Fitting a minibinder to an Ada metal-binding domain protein

The chemical problem at this site is to cover a nonpolar helical surface while accommodating the charges scattered along it. The target, an Ada metal-binding domain-containing protein from Brevundimonas, presents leucine, methionine and alanine side chains among several arginines, with a proline and a glutamate on a nearby loop. The binder is a helical protein of 78 residues. All structures and changes in binding described here are computational predictions rather than experimental observations.

Target sequence: MDQVTRLFNAASDMNLRGRRLAQLMRRDPSAEGQFWYSVITTGVYCRPTCPARHALPENIRLHDTLAEARGTGFRPCRRCDPEGASLAEKHDVLIQTACEMLRTEGRAPSSQQVASAVGLSRSHFHKLFRQTTGTTPSAYARSARATAPRSRPLAVRRSFDQVQDIRIMGGGDIGM

Starting binder: SLISEFFEEIDKIKNPEIREILREMLNAFVENFGGGDEGIERAFRVELLKDLYPVLRSVLDEEDLKIFEDIFEEFKRQ

Backbone model:
């Protein structure tokens, strides 16, 4: 391997680690699912958004995958539950449920009714729905009324059949 | 700061390809820090000694390597 190429690769790896460390220190939500970390001094592995007080950076190791983090032999952090569904995954399931409600009702339910059914305040539901779908619940329901409800899409995510079991996360996480 | 000292030494490297790679790396690293967190500076020192320095020793000629030897010895003592 060319020595200049080796230097470029080493520099690129340092930049990736630096970016990820900065994201971890800010608990940047965009880091979720992109990497994990472990803490040598406490013997745990965590999500990048873990609320626990951060260890010194020299005691933090970054991992590209959950499998690599698990491969350390450390324990999953009880505060962030890195083996569980991420907050984003839980939110996606809740929004899929809401979309089904808006599609399958003969009369379109109100946004309050849908928010209550998925365990969110109305304002939190509207924000999350818009962030996820790009439209409002009312606009979505109007569009869906032009099309009869269909059976579940065949390309549904692996966890769609568990939608009924998922409760809203946020401050209500089980790991608390 | 440690990163600032490293920037100053990069300009002394004769090989323009190596100089550009290191300069681009440090610029990106500074952008990621967003204002100089002391913890991130400390992490930079650890990663530099662990991963980058061995590669620099393999690619720099003797004269250019001497530019960095004093800096790396200081890093080890801290």
């Amino acid at each position: 391997m060319d020595q200049v190429t080796r230097l470029f690769n080493a520099a690129s790896d340092m930049n990736l680690r630096g970016r990820r460390l900065a994201q971890l220190m800010r608990r940047d939500p965009s880091a979720e699912g992109q990497f994990w970390y472990s803490v040598i001094t406490t013997g745990v592995y965590c999500r990048p958004t873990c609320p626990a007080r951060h260890a010194l950076p020299e005691n933090i190791r970054l991992h590209d995958t959950l499998a690599e983090a698990r491969g350390t032999g450390f324990r999953p952090c009880r505060r962030c539950d890195p083996e569980g569904a991420s907050l984003a995954e839980k939110h996606d399931v809740l929004i899929q449920t809401a979309c089904e409600m808006l599609r399958t009702e003969g009369r379109a339910p109100s946004s309050q009714q849908v928010a209550s059914a998925v365990g969110l305040s109305r304002s939190h539901f509207h924000k999350l729905f818009r962030q996820t779908t790009g439209t409002t619940p009312s606009a979505y329901a109007r569009s869906a009324r032009a099309t009869a409800p269909r059976s579940r899409p065949l390309a549904v995510r692996r966890s769609f059949d568990q939608v009924q079991d998922i409760r809203i996360m946020g401050g209500g996480d089980i790991g608390m | 700061s440690l990163i600032s000292e490293f920037f100053e030494e990069i300009d002394k490297i004769k090989n323009p390809e190596i100089r550009e790679i290191l300069r681009e790396m440090l610029n990106a690293f500074v952008e990621n820090f967003g204002g100089g967190d002391e913890g991130i500076e400390r992490a930079f020192r650890v990663e530099l000694l662990k991963d980058l320095y061995p590669v620099l020793r393999s690619v720099l000629d003797e004269e250019d390597l001497k530019i960095f030897e004093d800096i790396f010895e200081e890093f080890k003592r801290q």

At the outset, the binder's second helix runs from target Leu7 and Phe8 toward Arg19. Its third helix returns from target Pro57 and Glu58, past Arg17 and Met14, to Gln3. Each trial alters the working design, the best binder so far.

The first trial combines A43M, V46Y, L48W and L52Y in the third helix, and the predicted consequence is weakened binding. Binder Tyr52 keeps the leucine's contact with target Met14 and adds a hydrogen bond to its backbone, but Met43, Tyr46 and Trp48 find no stable partners. The binder shifts, gaining some contact at target Gln3 and Leu7 while losing packing elsewhere and its salt bridge to target Glu58. The combined bulk probably prevents the original seating, and the starting design stays.

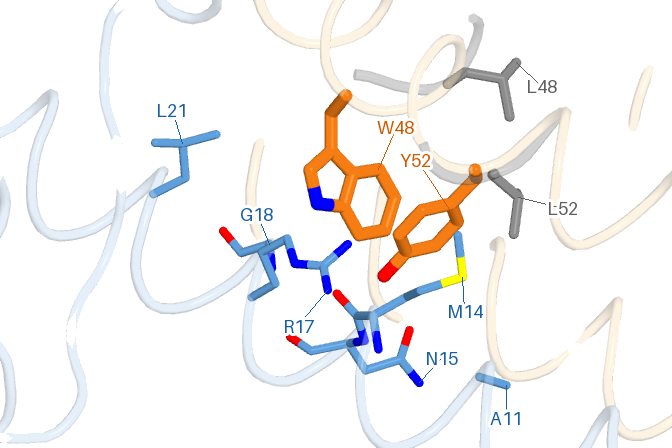
L52Y and L48W near target Met14, Arg17 and Gly18, with the old binder laid onto the new pose, old side chains gray, new ones orange and target residues blue. Each close-up shows one of several predicted models, with close polar atoms joined by dashes; some don't hold up in repeat predictions, and the text doesn't count them.

With I18F and L52M in place, predicted binding falls sharply. Binder Ile18, on the second helix, had rested on target Leu7, and Leu52 on target Met14; the variant cannot be placed reliably on the target. Both replacements are nonpolar, so shape is the likelier problem, though neither can be singled out. Both are dropped.

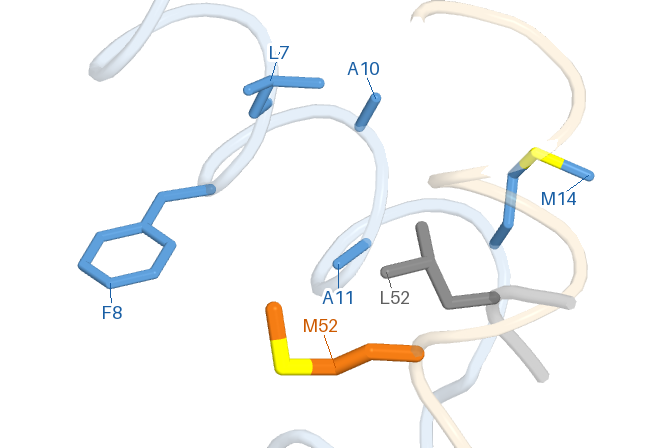
L52M beside target Leu7, Ala10, Ala11 and Met14.

In the presence of G39P, V46T, D51P and V59M, modelled binding appears greatly diminished. Binder Asp51 had formed a salt bridge with target Arg17, while the two valines met target Glu58 and Gln3. Now no dependable arrangement emerges. Proline at 51 removes both a charge and a backbone hydrogen bond donor within the third helix, making it a plausible but unproven culprit. The set is discarded.

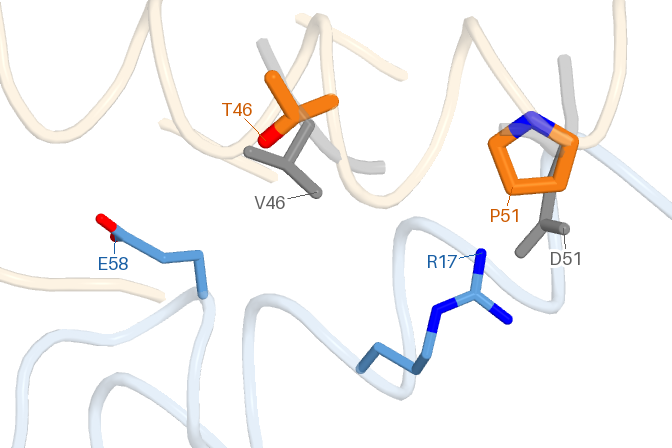
D51P and V46T with target Arg17 and Glu58, the variant laid onto the earlier design's pose.

Introduced into the binder, N32A and D61S give an improved predicted affinity. Asn32, on the binder's second helix, lay against target Gly18 and Arg19. Alanine keeps the Arg19 contact, and its backbone forms a hydrogen bond with target Arg26, perhaps because a smaller side chain allows a closer approach. Binder loop position 61 has no lasting target contact in either form, though an indirect contribution is possible. Both are carried forward, even though binder Lys50 now sits near the like charge of target Arg17.

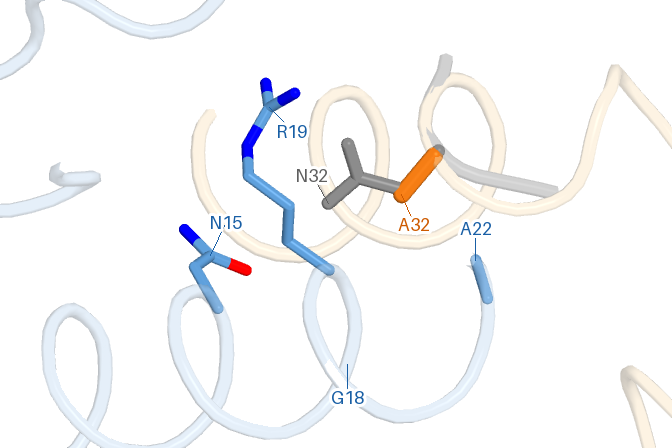
N32A among target Asn15, Gly18, Arg19 and Ala22.

With L22Y and F33W, the computed affinity falls steeply. In the working design these second-helix residues meet nonpolar surface, Leu22 at target Leu7 and Phe33 at target Gly18, Leu21 and Ala22. The variant has no convincing bound position. Larger rings bearing polar groups may fit these spaces poorly, and neither is kept.

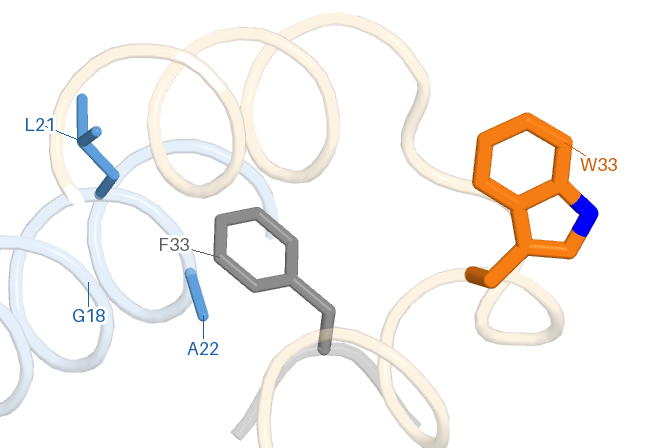
F33W with target Gly18, Leu21 and Ala22, the variant laid onto the earlier design's pose.

The predicted consequence of E47L, in the third helix, is strengthened binding. Binder Glu47 lay against target Met14, Arg17 and Leu21 and formed a salt bridge with the arginine. Leucine gives up the bridge and keeps the same neighbours. I infer that this spot is mainly hydrophobic, lined partly by the arginine's aliphatic stem, so that desolvating a carboxylate costs more than the ion pair returns. Leu47 joins the working design.

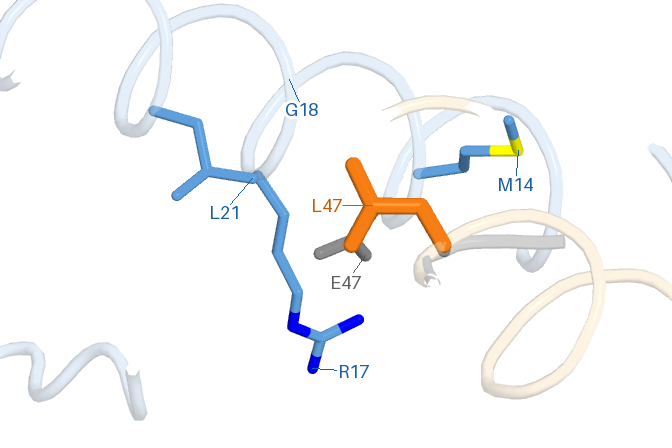
E47L against target Met14, Arg17 and Leu21.

With F33L and L47Q in place, modelled binding falls a long way. Binder Leu33 still reaches target Leu21 and Ala22 but no longer covers Gly18, whose exposed backbone suits a flat ring. Binder Gln47 gains a hydrogen bond to target Arg17 and keeps Met14, yet loses Leu21. The new bond apparently cannot make up for the lost packing, although the cost cannot be divided between the replacements. Both are set aside.

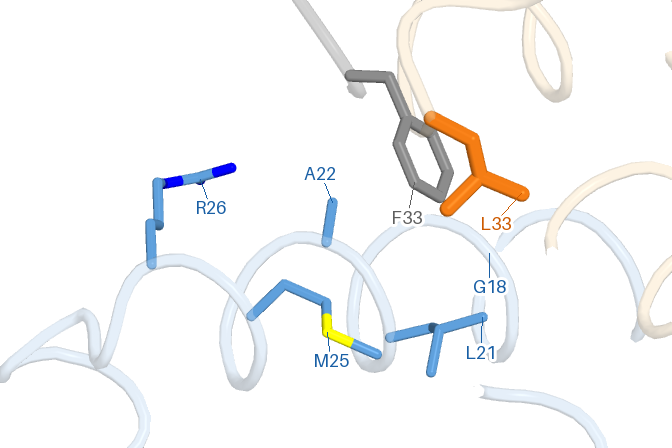
F33L near target Gly18, Leu21 and Ala22.

In the presence of I21F and A28V, predicted binding appears much diminished. On the binder's second helix, Ile21 had nestled against target Leu7 and Phe8, and Ala28 only grazed target Asn15. With both enlarged, the complex is no longer well defined. Crowding is possible, but there are no reliable new contacts to confirm it, and the working design stands.

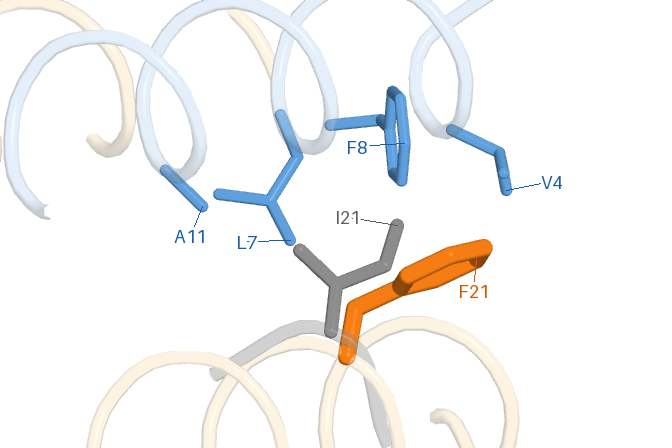
I21F beside target Val4, Leu7, Phe8 and Ala11.

Introduced into the third helix, I40M and L48F give a better computed affinity. Binder Leu48 scarcely reached target Met14, whereas phenylalanine packs against it, and aromatic rings pair well with methionine. Binder position 40, initially against target Ala22, by now has no persistent target contact as either residue. The ring offers the more visible explanation, but it is not tested alone, and both replacements are retained.

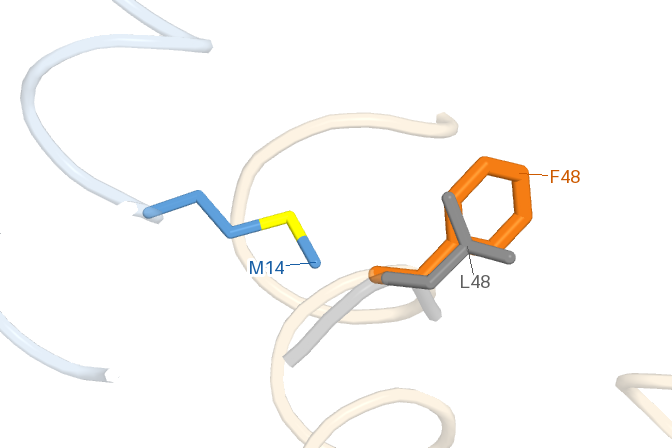
L48F next to target Met14.

With V55E, the predicted affinity stays about where it was. Like the valine, this third-helix glutamate lies along target Arg6, Leu7 and Ala10, and it adds a salt bridge to Arg6. Binder Leu52 gains contact with target Leu7, but binder Ser58 loses its hydrogen bond to Arg6. The arginine seems to have traded partners for little net benefit, so Val55 stays.

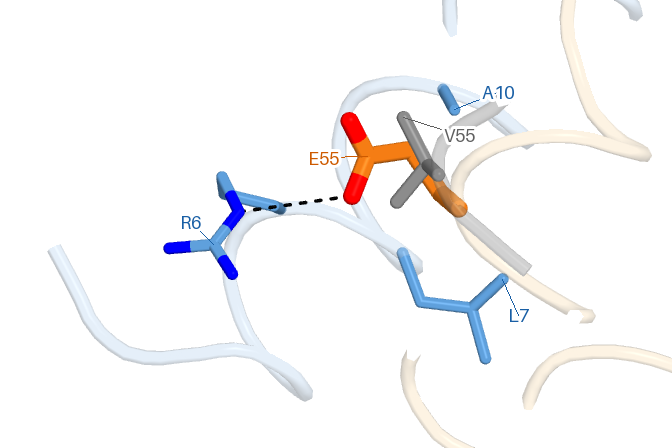
V55E with target Arg6, Leu7 and Ala10.

The expected consequence of A43V and S58E is essentially preserved binding. Binder Val43 adds target Leu21 and Met25 to the alanine's contact with Pro57. Farther along the third helix, the new glutamate replaces serine's hydrogen bond to target Arg6 with a salt bridge and makes a backbone hydrogen bond to target Gln3. Meanwhile binder Phe33 loses target Leu21, and binder Leu52 loses target Ala10. Gains and losses may cancel, and the pair is not adopted.

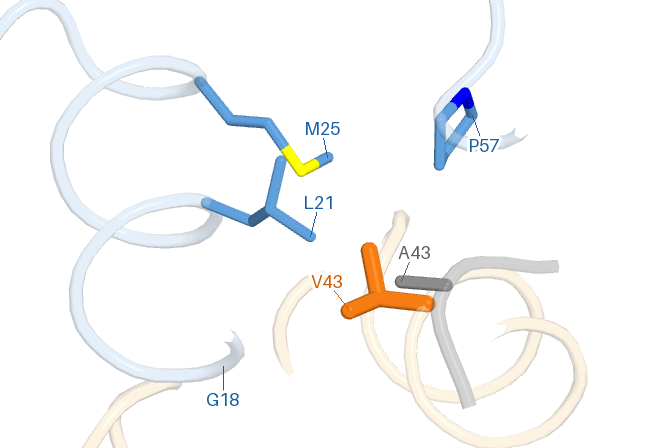
A43V among target Leu21, Met25 and Pro57.

With I21M in place, computed binding stays roughly level. Methionine meets target Leu7 and Phe8 just as isoleucine does, suggesting that a flexible nonpolar chain of similar volume serves as well as a branched one. The working design keeps Ile21.

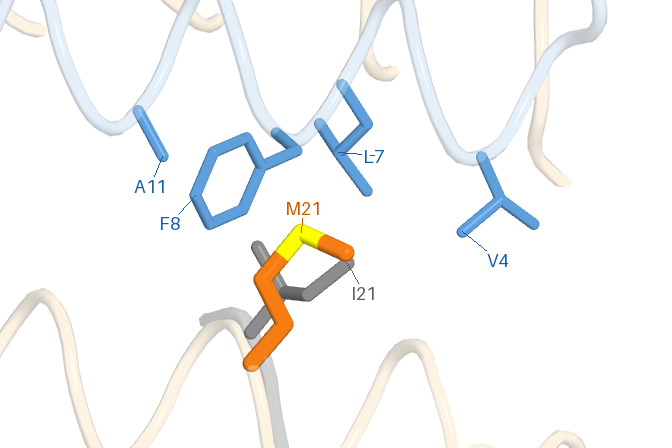
I21M beside target Leu7 and Phe8.

In the presence of G39D, modelled binding appears largely unaffected. Gly39, early in the binder's third helix, only brushes target Pro57, and aspartate makes similarly glancing contact with target Met25 and Pro57. A short, charged side chain presumably offers these nonpolar neighbours little, and it is not taken up.

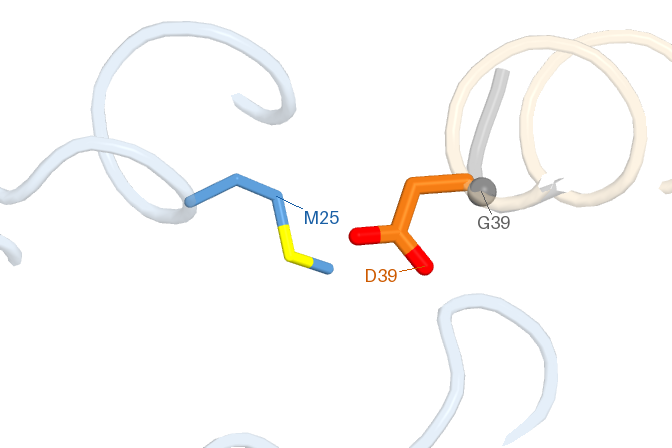
G39D near target Met25.

Introduced together, E17P and R42K give a predicted affinity that is broadly conserved. Proline retains the glutamate's contact with target Val4 and sits at the start of the binder's second helix, where its ring is usually tolerated. Binder Lys42 keeps target Pro57 but loses the arginine's contact with target Leu56 and its salt bridge to Glu58. That bridge may be worth little, unless the proline compensates. Neither replacement is carried forward.

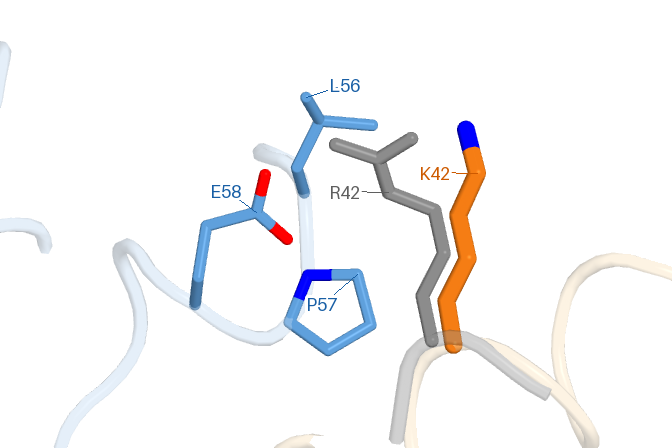
R42K with target Leu56, Pro57 and Glu58.

With E5F, G39L, L49K and L65Y, the binder's computed affinity rises. Leu39 packs against target Met25 and Pro57, a nonpolar patch that glycine left almost unused. Binder Lys50 also gains packing with target Arg17, and binder Asp51 with target Asp13. Positions 5, 49 and 65, in the binder's first, third and fourth helices, make no sustained target contact before or after. Leucine is the most direct explanation, but the others could act through the fold, and all four enter the working design.

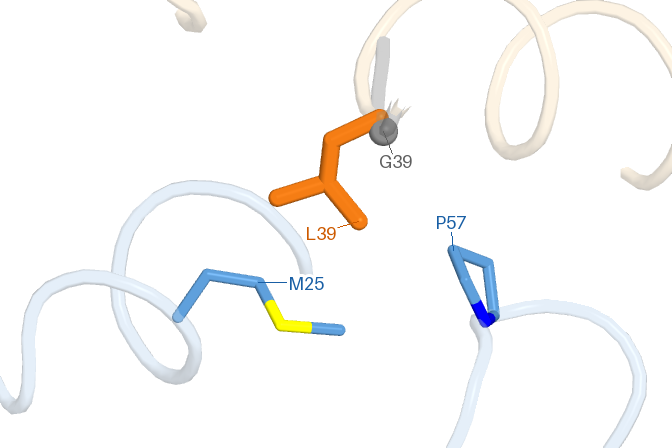
G39L against target Met25 and Pro57.

The predicted consequence of L39M is binding preserved at about the same level. Methionine keeps target Pro57 and exchanges target Met25 for target Leu56, while binder Lys50 loses its packing with target Arg17. Either nonpolar chain seems able to use this region, and Leu39 remains.

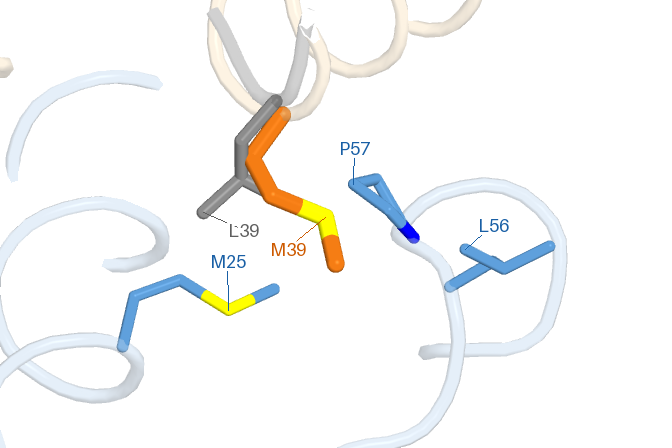
L39M among target Met25, Leu56 and Pro57.

With F33Q and L47M in place, predicted binding falls drastically. Binder Phe33 had covered target Gly18, Leu21 and Ala22, with Leu47 alongside on target Met14, Arg17 and Leu21; the variant finds no trustworthy placement. Exchanging a ring for a polar amide is the more radical change and my first suspect, but the methionine cannot be cleared. Both are rejected.

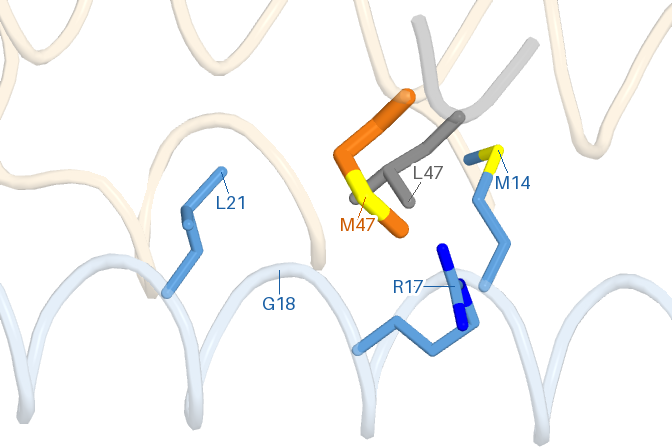
L47M near target Met14, Arg17 and Leu21.

The best design overall carries E5F, N32A, G39L, I40M, E47L, L48F, L49K, D61S and L65Y. It is predicted to bind far better than the starting binder, with a confidently modelled interface.

Final binder: SLISFFFEEIDKIKNPEIREILREMLNAFVEAFGGGDELMERAFRVLFKKDLYPVLRSVLSEEDYKIFEDIFEEFKRQ

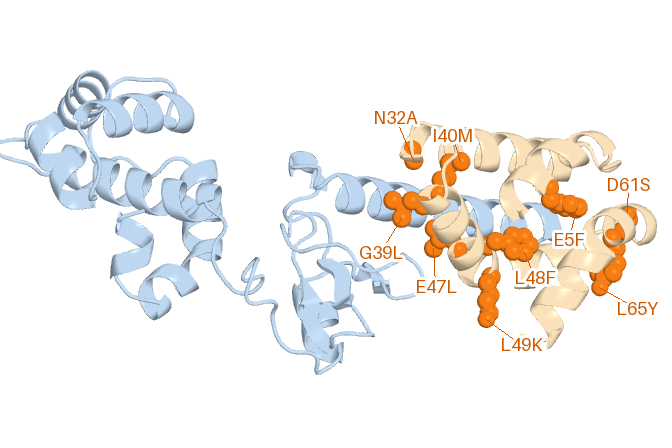
The whole final complex, with the target pale blue, the binder pale orange and side chains that differ from the start as orange spheres.

For this target, the predictions favor continuous, well-fitted nonpolar coverage from two helices. Binder Ile18, Ile21, Val55, Leu56 and Val59 gather around target Leu7, while binder Met25, Phe29, Phe44, Leu47 and Leu52 surround target Met14. The clearest single preference is for leucine over glutamate at binder position 47, even at the price of a salt bridge. Evidence from combined replacements supports a small residue at 32, a medium-sized nonpolar chain at 39 and keeping phenylalanine at 33, over target Gly18. Phenylalanine at 48 also accompanies a predicted gain, although its contact with target Met14 does not persist in the final complex.

Among the charged contacts, the final design pairs binder Asp51 with target Arg17 and binder Arg42 with target Glu58, but variants that add a salt bridge to target Arg6 bring no clear predicted gain. The predictions argue against enlarging several interface residues at once, placing proline in the middle of the third helix, and putting polar side chains into the patch that binder positions 33 and 47 cover.